Reshaping a nanobody against a DNA repair protein domain

The surface covered by the nanobody was made of a helix near the target's N-terminus, the loop following it, and a tryptophan-bearing stretch toward the C-terminus. The target was a methylated-DNA-[protein]-cysteine S-methyltransferase DNA binding domain-containing protein from Microbacteriaceae. All structures and effects on binding described here were predicted by computer, and none was measured at the bench.

The target sequence was: MDSEPEGAPDFVTAVLTVVESIPPGRVMAYGDVAAVLGTRAARAVGTVMARYGSDTAWWRVVRSGGAPPIGHEDRARVEYEREGTPLVETPTGYRVDVRTARWSGPHAGAWTDEPAGP

The starting nanobody was: DVQLVESGGGLVQPGGSLRLSCAASGFTLSDFDSGWFRQAPGKEREFIGAILRVRGLTFYAVSEKGRFTISRDNSKNTLYLQMNSLRPEDTAVYYCAAKEEIPGTGGQRIYWGQGTLVTVSS

Folding the sequences together gives this model.
């Protein structure tokens, strides 16, 4: 049974479009981006971002737990501070406060009547 | 004052088409993700689909099977739902909604319209 190749042109465009739709100050994990596109291929999203993501809001896509993109921690921090993205300081660096900063996306579950914070 | 007002509902025969409108006031619709929902009598409110504020990317519930199309006319600050091949089970009150991401808090606020009734019957 064939599977779709990672990095196909339609998939690449779809990933980059979702990333550009993440609001300033908000983030998604790689798996969240995949879920918006109806796929479970978080690794394929990571491949797209590594190869094609440099001209997008790449810092808004984070690893599990809010860790910034590997190897770009200092550059990402400049963008997070510019956008007011909430950060948590750690002994060895920082992470994004995903509990606060996660973008819920456009799919059905994102439209539930969860309360706005205080 | 933020307001969403749906219109265009009415009686239509099975197989027919109908276009619903959602006029936004008090805010710029394209600054928000927006979408359509419906609620049949005695049932839970059901997501139909959404259109993102950026680039207008659309997402639909799987159950719609390509019969419904969401679009937005920014010059009229209006969201649309084009419904084709209507069936009696599409009878419901249709609602539009806009989602505001609240800066700095992680919270969101959803603005709902009052609804417009669509009845599909012979």
């Amino acid at each position: 049974m064939d599977s779709e190749p990672e990095g196909a042109p339609d998939f690449v465009t779809a990933v980059l479009t979702v990333v550009e739709s993440i609001p300033p100050g908000r983030v998604m994990a790689y798996g969240d981006v995949a879920a918006v596109l109806g796929t479970r291929a978080a690794r394929a999203v990571g491949t797209v971002m590594a190869r094609y993501g440099s001209d997008t809001a790449w810092w808004r896509v984070v690893r599990s737990g809010g860790a910034p993109p590997i190897g770009h921690e200092d550059r990402a921090r400049v963008e997070y501070e510019r956008e007011g993205t909430p950060l948590v300081e750690t002994p060895t660096g920082y992470r994004v406060d995903v509990r606060t900063a996660r973008w819920s996306g456009p799919h059905a579950g994102a439209w539930t009547d969860e309360p706005a914070g205080p | 004052d933020v307001q969403l007002v749906e219109s265009g509902g009415g009686l239509v025969q099975p197989g027919g088409s109908l276009r619903l409108s959602c006029a936004a006031s008090g805010f710029t619709l394209s600054d928000f993700d927006s979408g359509w929902f419906r609620q049949a009598p005695g049932k839970e409110r059901e997501f139909i689909g959404a259109i993102l504020r950026v680039r207008g990317l659309t997402f639909y519930a799987v159950s719609e099977k390509g019969r419904f199309t969401i679009s937005r006319d920014n010059s009229k600050n209006t969201l649309y739902l084009q419904m084709n091949s209507l069936r009696p089970e599409d009878t419901a009150v249709y609602y539009c909604a806009a989602k505001e991401e609240i800066p700095g808090t992680g919270g969101q606020r959803i603005y709902w319209g009052q609804g417009t009734l669509v009845t599909v019957s012979s």

Numbering ran sequentially along each chain, without an antibody scheme. Each variant was built on the best design so far, the working design, and compared with it.

We began with G35L/G106N. The binder's G35, in CDR1, grazed target W111, while G106, in CDR3, lay lightly against target R26 and T100. This was a poorer predicted binder, and it could not be placed reliably on the target. Either glycine may have provided room or flexibility that a larger residue took away.

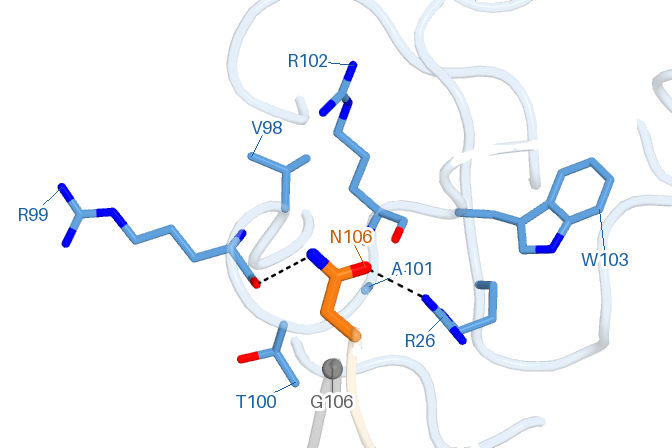
G106N is shown near target R26 and T100, with the old side chain gray, the new one orange and target residues blue. Dashes in these pictures mark polar contacts in a single prediction; a bond that most other predictions lack is treated as absent in the text.

In V54E/G106Q, the same CDR3 glycine changed along with a CDR2 valine that rested against target E20 and S21. Predicted binding was essentially unchanged, and the working design stayed. E54 kept no steady contact, whereas Q106 leaned on target T100 and hydrogen-bonded to the backbone of T100 and R102. Other CDR2 residues gained contacts too, so gains and losses may have cancelled.

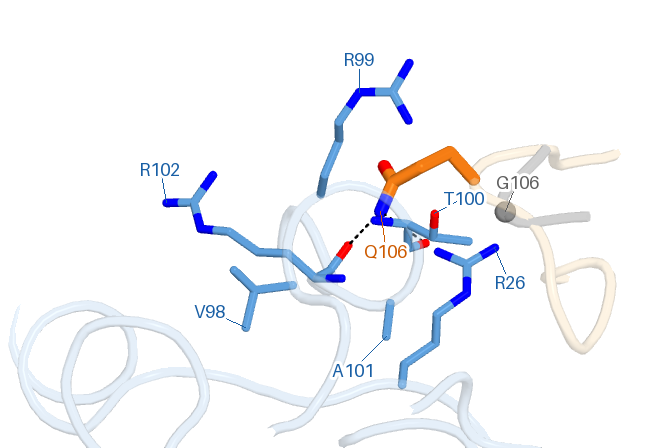
G106Q is shown beside target R26, T100 and R102.

L52Y/F59I altered the CDR2 residues flanking target P106. L52 also touched target S21 and W103, and F59 reached target V36. The pair was predicted to be damaging, and the binding arrangement became uncertain. Tyrosine may have been too bulky, or isoleucine a poor substitute for a flat ring against proline.

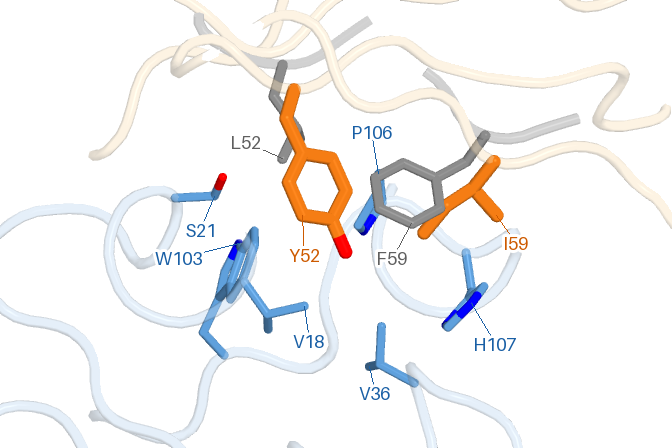
L52Y/F59I is shown among target S21, V36, W103 and P106.

R55W/I110V replaced a CDR2 arginine lying against target T17 and a CDR3 isoleucine lying against target W111. It was inferior by the score. With no dependable model of the complex, the contacts could not tell us which substitution mattered.

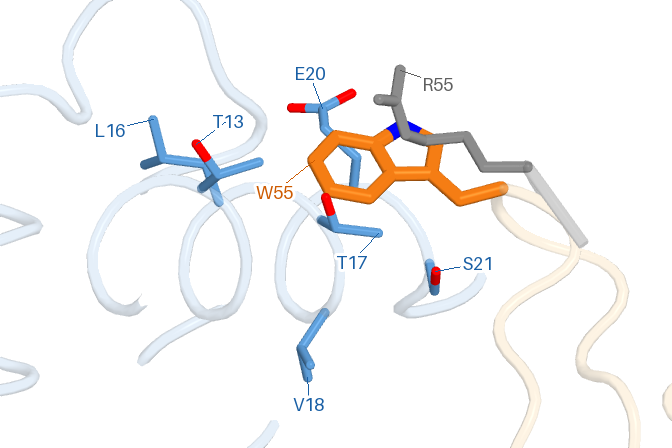
R55W is overlaid on the earlier design's pose, near target T17 and E20.

Next came A50R/G106D, which put charges at the CDR3 glycine and at a CDR2 alanine nestled against target W111. Predicted binding was reduced, and no convincing placement emerged. A long arginine plausibly fitted badly where a methyl group had met the tryptophan, though the aspartate could also have contributed.

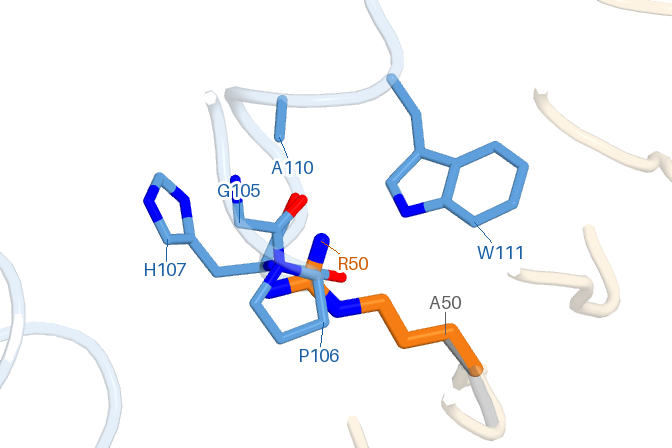
A50R is overlaid on the earlier design's pose, near target P106, H107 and W111.

T105Y/I110K changed a CDR3 threonine that brushed target T100, together with the isoleucine beside target W111. These substitutions were expected to hurt, and left the nanobody's position unresolved. Lysine may have brought an unwelcome charge to a hydrophobic contact, but its effect was not separated from the tyrosine's.

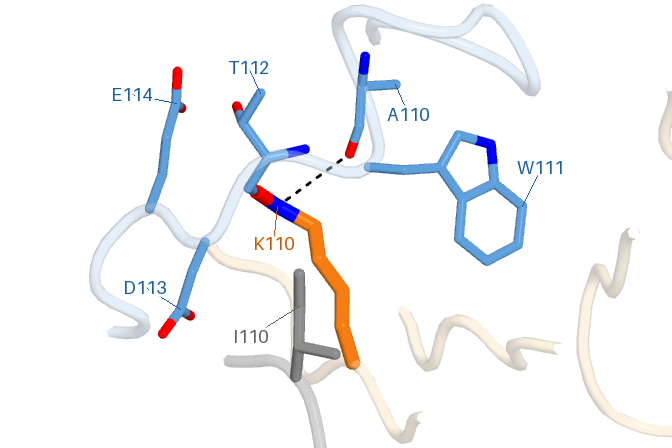
I110K is shown beside target W111, T112 and D113.

K99F/E101S also lay in CDR3. K99 ran alongside target W111 and hydrogen-bonded to the backbone of A110. E101 touched target P23, formed a salt bridge with R26 and hydrogen-bonded to W103. The variant was a poorer predicted binder, without a trustworthy pose. Phenylalanine's side chain cannot donate a hydrogen bond and serine cannot form a salt bridge, so either loss might have mattered.

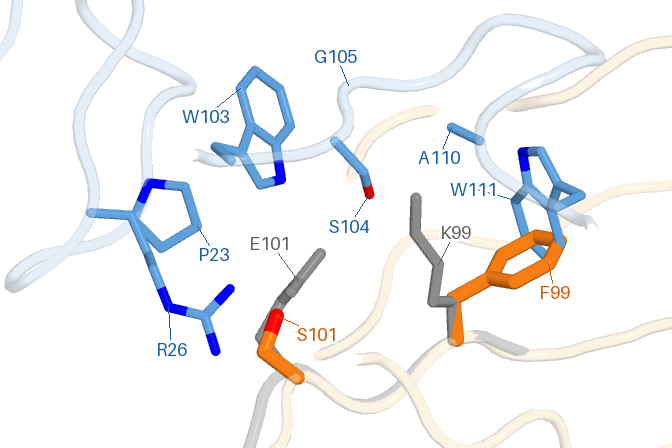
K99F/E101S is overlaid on the earlier design's pose, near target R26, W103 and W111.

A50R/K99F recombined earlier substitutions, both at binder residues touching target W111. Predicted binding was reduced, and the geometry was again uncertain. Crowding around the tryptophan was a reasonable guess, although neither substitution had been tried alone.

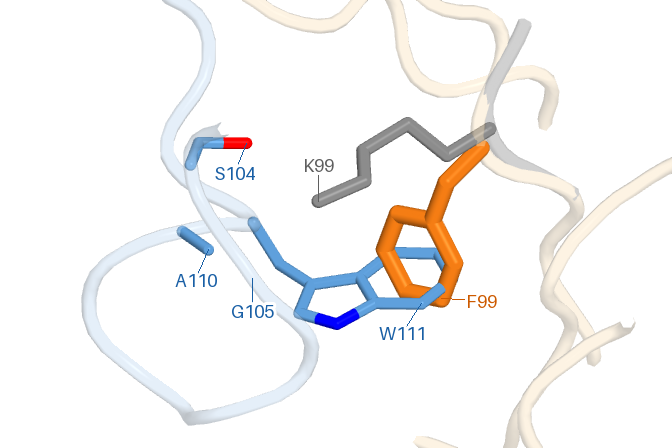
K99F is overlaid on the earlier design's pose, near target G105, A110 and W111.

L52F/G107E enlarged the leucine that met target S21, W103 and P106, and replaced a CDR3 glycine whose backbone hydrogen-bonded to target R26. It was inferior by the score and gave no reliable complex. An aromatic ring at binder position 52 may have been too large, or the glutamate may have disturbed the CDR3 loop.

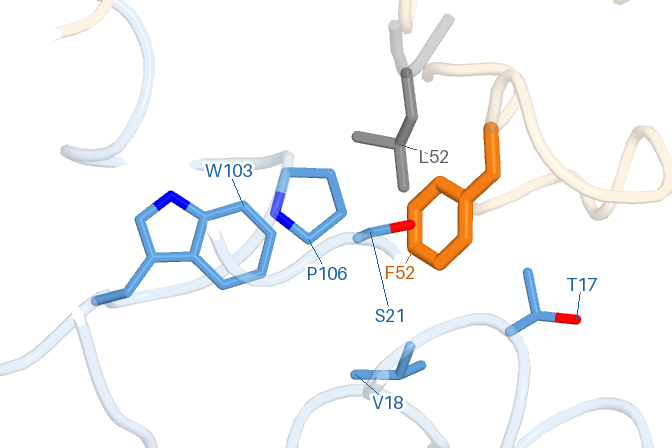
L52F is shown among target S21, W103 and P106.

L57I/G106L changed the branching of a CDR2 leucine resting on target T17, and added bulk at the glycine near target R26 and T100. This was predicted to be damaging. The pose was too uncertain to explain why, and size alone at position 106 seemed insufficient, since glutamine had been tolerated. The starting nanobody remained the working design.

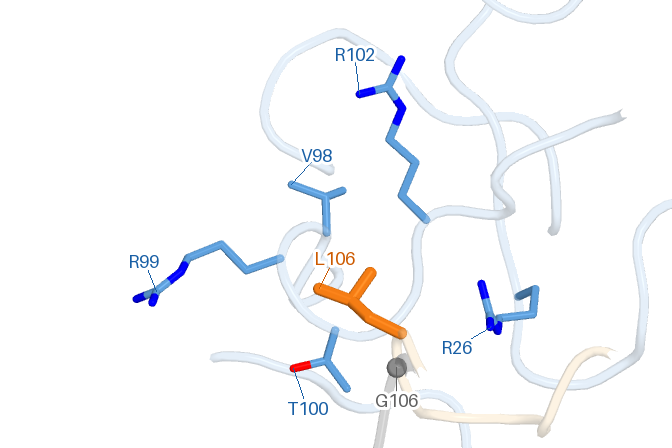
G106L is shown near target R26, T100 and R102.

L57M/G104H revisited that leucine on target T17, along with a CDR3 glycine that skimmed target T100. The result was a better predicted binder and became the working design. M57 kept T17 and also reached target A14, while H104 hydrogen-bonded to the backbone of target E83. The binder's R53 and V54 gained packing against target S21 and T17, respectively. Flexible methionine may have followed the helix more closely, and histidine may have anchored CDR3, but the credit could not be divided.

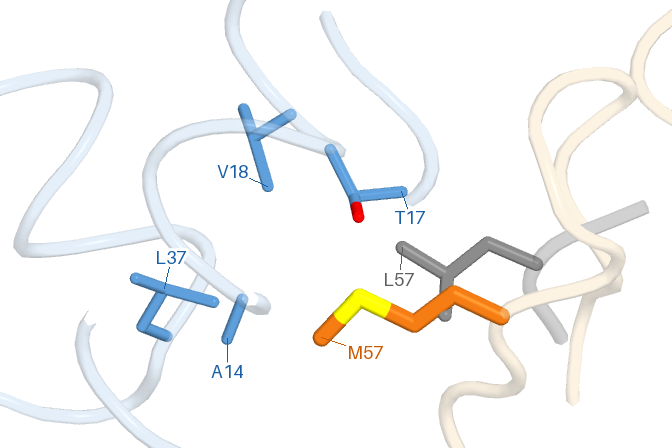
L57M is shown beside target A14, T17, V18 and L37.

R55G/E101Y removed charges from both loops. R55 now touched target T17 and formed a salt bridge with E20, while E101 still engaged target P23, R26 and W103. The pair was predicted to be tolerated, with no clear gain, and was not kept. Y101 gave up the salt bridge but lay against target P23 and W103, hydrogen-bonding to the latter, and CDR3 gained contacts with the target's tail. G55 hardly reached target T17, and V54 lost its contact there. Gains in CDR3 may have offset losses in CDR2.

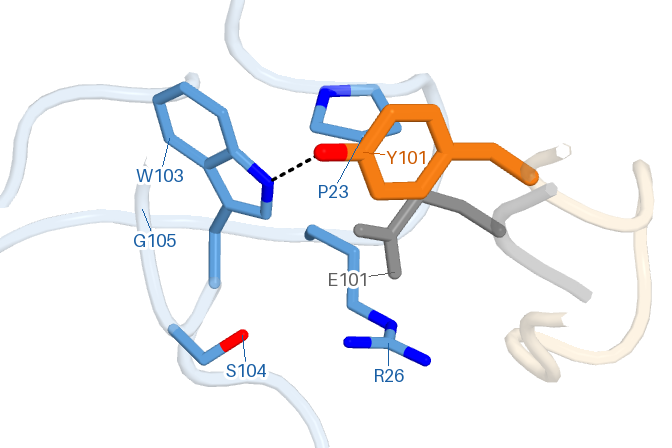
E101Y is shown among target P23, R26 and W103.

F32H/E101Y replaced the same glutamate, this time with a change at a CDR1 phenylalanine that had no steady target contact. Predicted binding was improved, and both substitutions were carried forward. Y101 again met target P23 and W103 and hydrogen-bonded to W103, and the binder's L52 gained contact with target S21. H32 made no steady contact. The tyrosine's ring may have paid off once R55 was retained, although an indirect benefit from histidine remained possible.

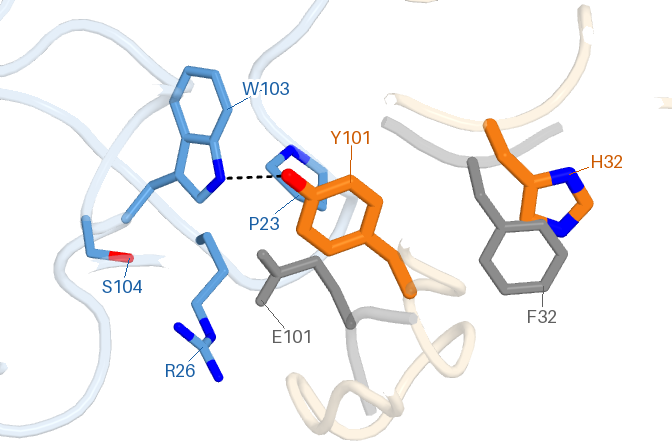
F32H/E101Y is shown with target P23, R26 and W103.

R55E/G106N reversed the charge of the arginine, which now hydrogen-bonded to target T17 and paired with E20. It also replaced the glycine whose backbone now bonded to target R26. The variant was inferior by the score and was set aside. N106 touched target T100 and bonded to the backbone of R99 and T100, but E55 held no steady contact. Repulsion from target E20 probably outweighed the new bonds.

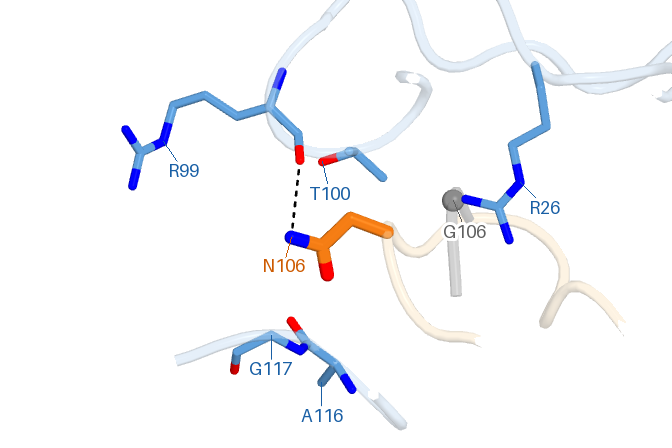
G106N is shown near target R26, R99 and T100, with the old binder overlaid on the new pose.

In S34M/I110V, the CDR1 serine had only grazed target W111. The isoleucine had rested against target W111 and T112, with its backbone hydrogen-bonded to D113. The pair was predicted to be advantageous and entered the working design. M34 and V110 made the same contacts as their predecessors, leaving the gain unexplained. Valine's acceptance here suggested that tryptophan had been the problem in R55W/I110V, though the surrounding sequence had since changed.

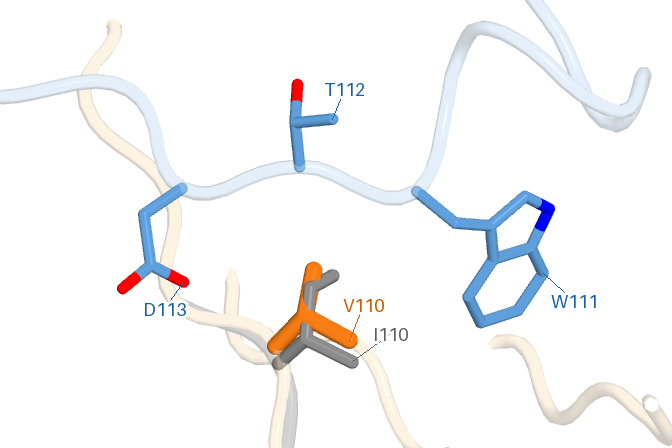
I110V is shown beside target W111, T112 and D113.

R55N/K99I replaced the arginine engaging target T17 and E20, and the lysine that lay along target W111 while bonding to the backbone of G105 and A110. Predicted binding was sharply reduced, and the working design stood. N55 kept the hydrogen bond but lost the salt bridge, I99 kept the packing but lost the hydrogen bonds, and the binder's L52 slipped off target S21. Because even glycine had been tolerated at position 55, albeit alongside E101Y, losing the lysine was probably the larger cost.

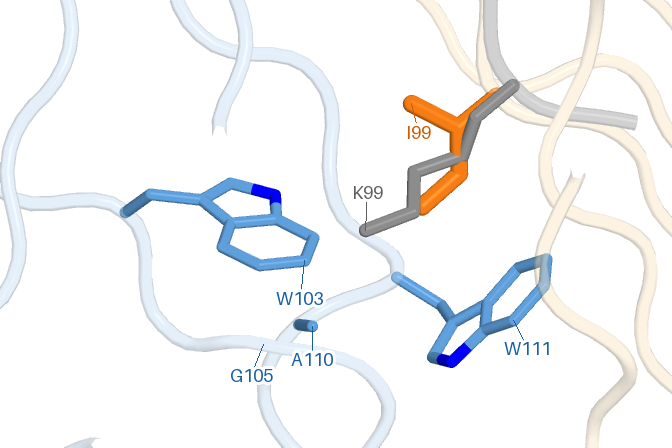
K99I is shown among target G105, A110 and W111.

L52V/R109Q shortened the leucine spanning target S21 and P106, and changed a CDR3 arginine with only a glancing contact to target D113. This was a far poorer predicted binder and was dropped. V52 reached P106 but not S21, and the binder's K99 lost its bond to target G105. Q109 touched D113 as lightly as before. Valine was probably too short to bridge the gap, although the lost charge at position 109 could also have counted.

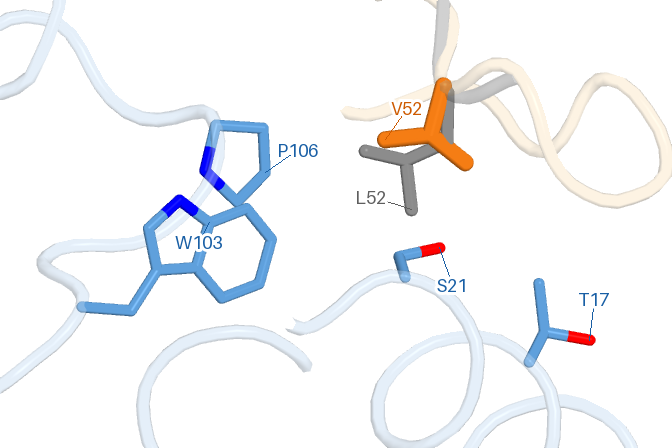
L52V is shown among target S21, W103 and P106.

The best design overall therefore carried F32H/S34M/L57M/E101Y/G104H/I110V. It was a far better predicted binder than the start, with a confidently modelled interface.

Its sequence was: DVQLVESGGGLVQPGGSLRLSCAASGFTLSDHDMGWFRQAPGKEREFIGAILRVRGMTFYAVSEKGRFTISRDNSKNTLYLQMNSLRPEDTAVYYCAAKEYIPHTGGQRVYWGQGTLVTVSS

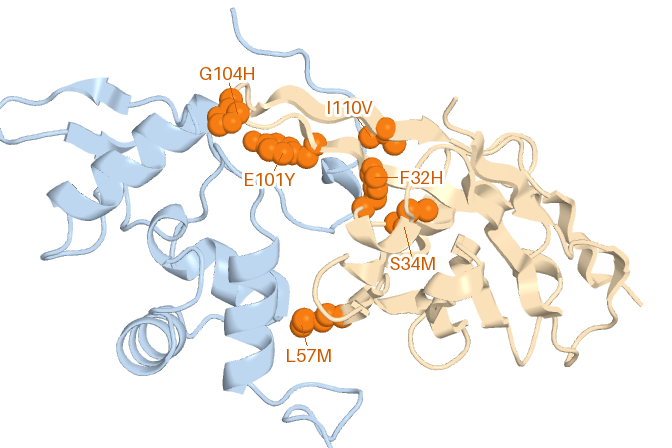
The whole final complex is shown with the target pale blue, the binder pale orange and the side chains that differ from the start as orange spheres.

So what did this target want from a binder? The predictions favored a snug, largely hydrophobic cradle for target W111, built from the binder's F37, F47, A50, A97 and V110. They also favored lysine at binder position 99, with a chain to lie along that tryptophan and a tip to bond to the target backbone. In CDR2, they favored leucine at 52 to span target S21 and P106, arginine at 55 to pair with E20, methionine at 57 against A14 and T17, and phenylalanine at 59 against V36 and P106. In CDR3, they favored tyrosine at 101 beside target P23 and histidine at 104 reaching the backbone of R82 and E83, while the binder's T105 and Q108 held the target's tail.

The predictions disfavored variants with aromatic or shorter residues at binder position 52, added charges at 50 or 110, an acid or tryptophan at 55, or a purely hydrophobic residue at 99. No variant replacing glycine at 106 came out ahead. Since every variant changed two residues, each of these preferences remained an inference from paired substitutions.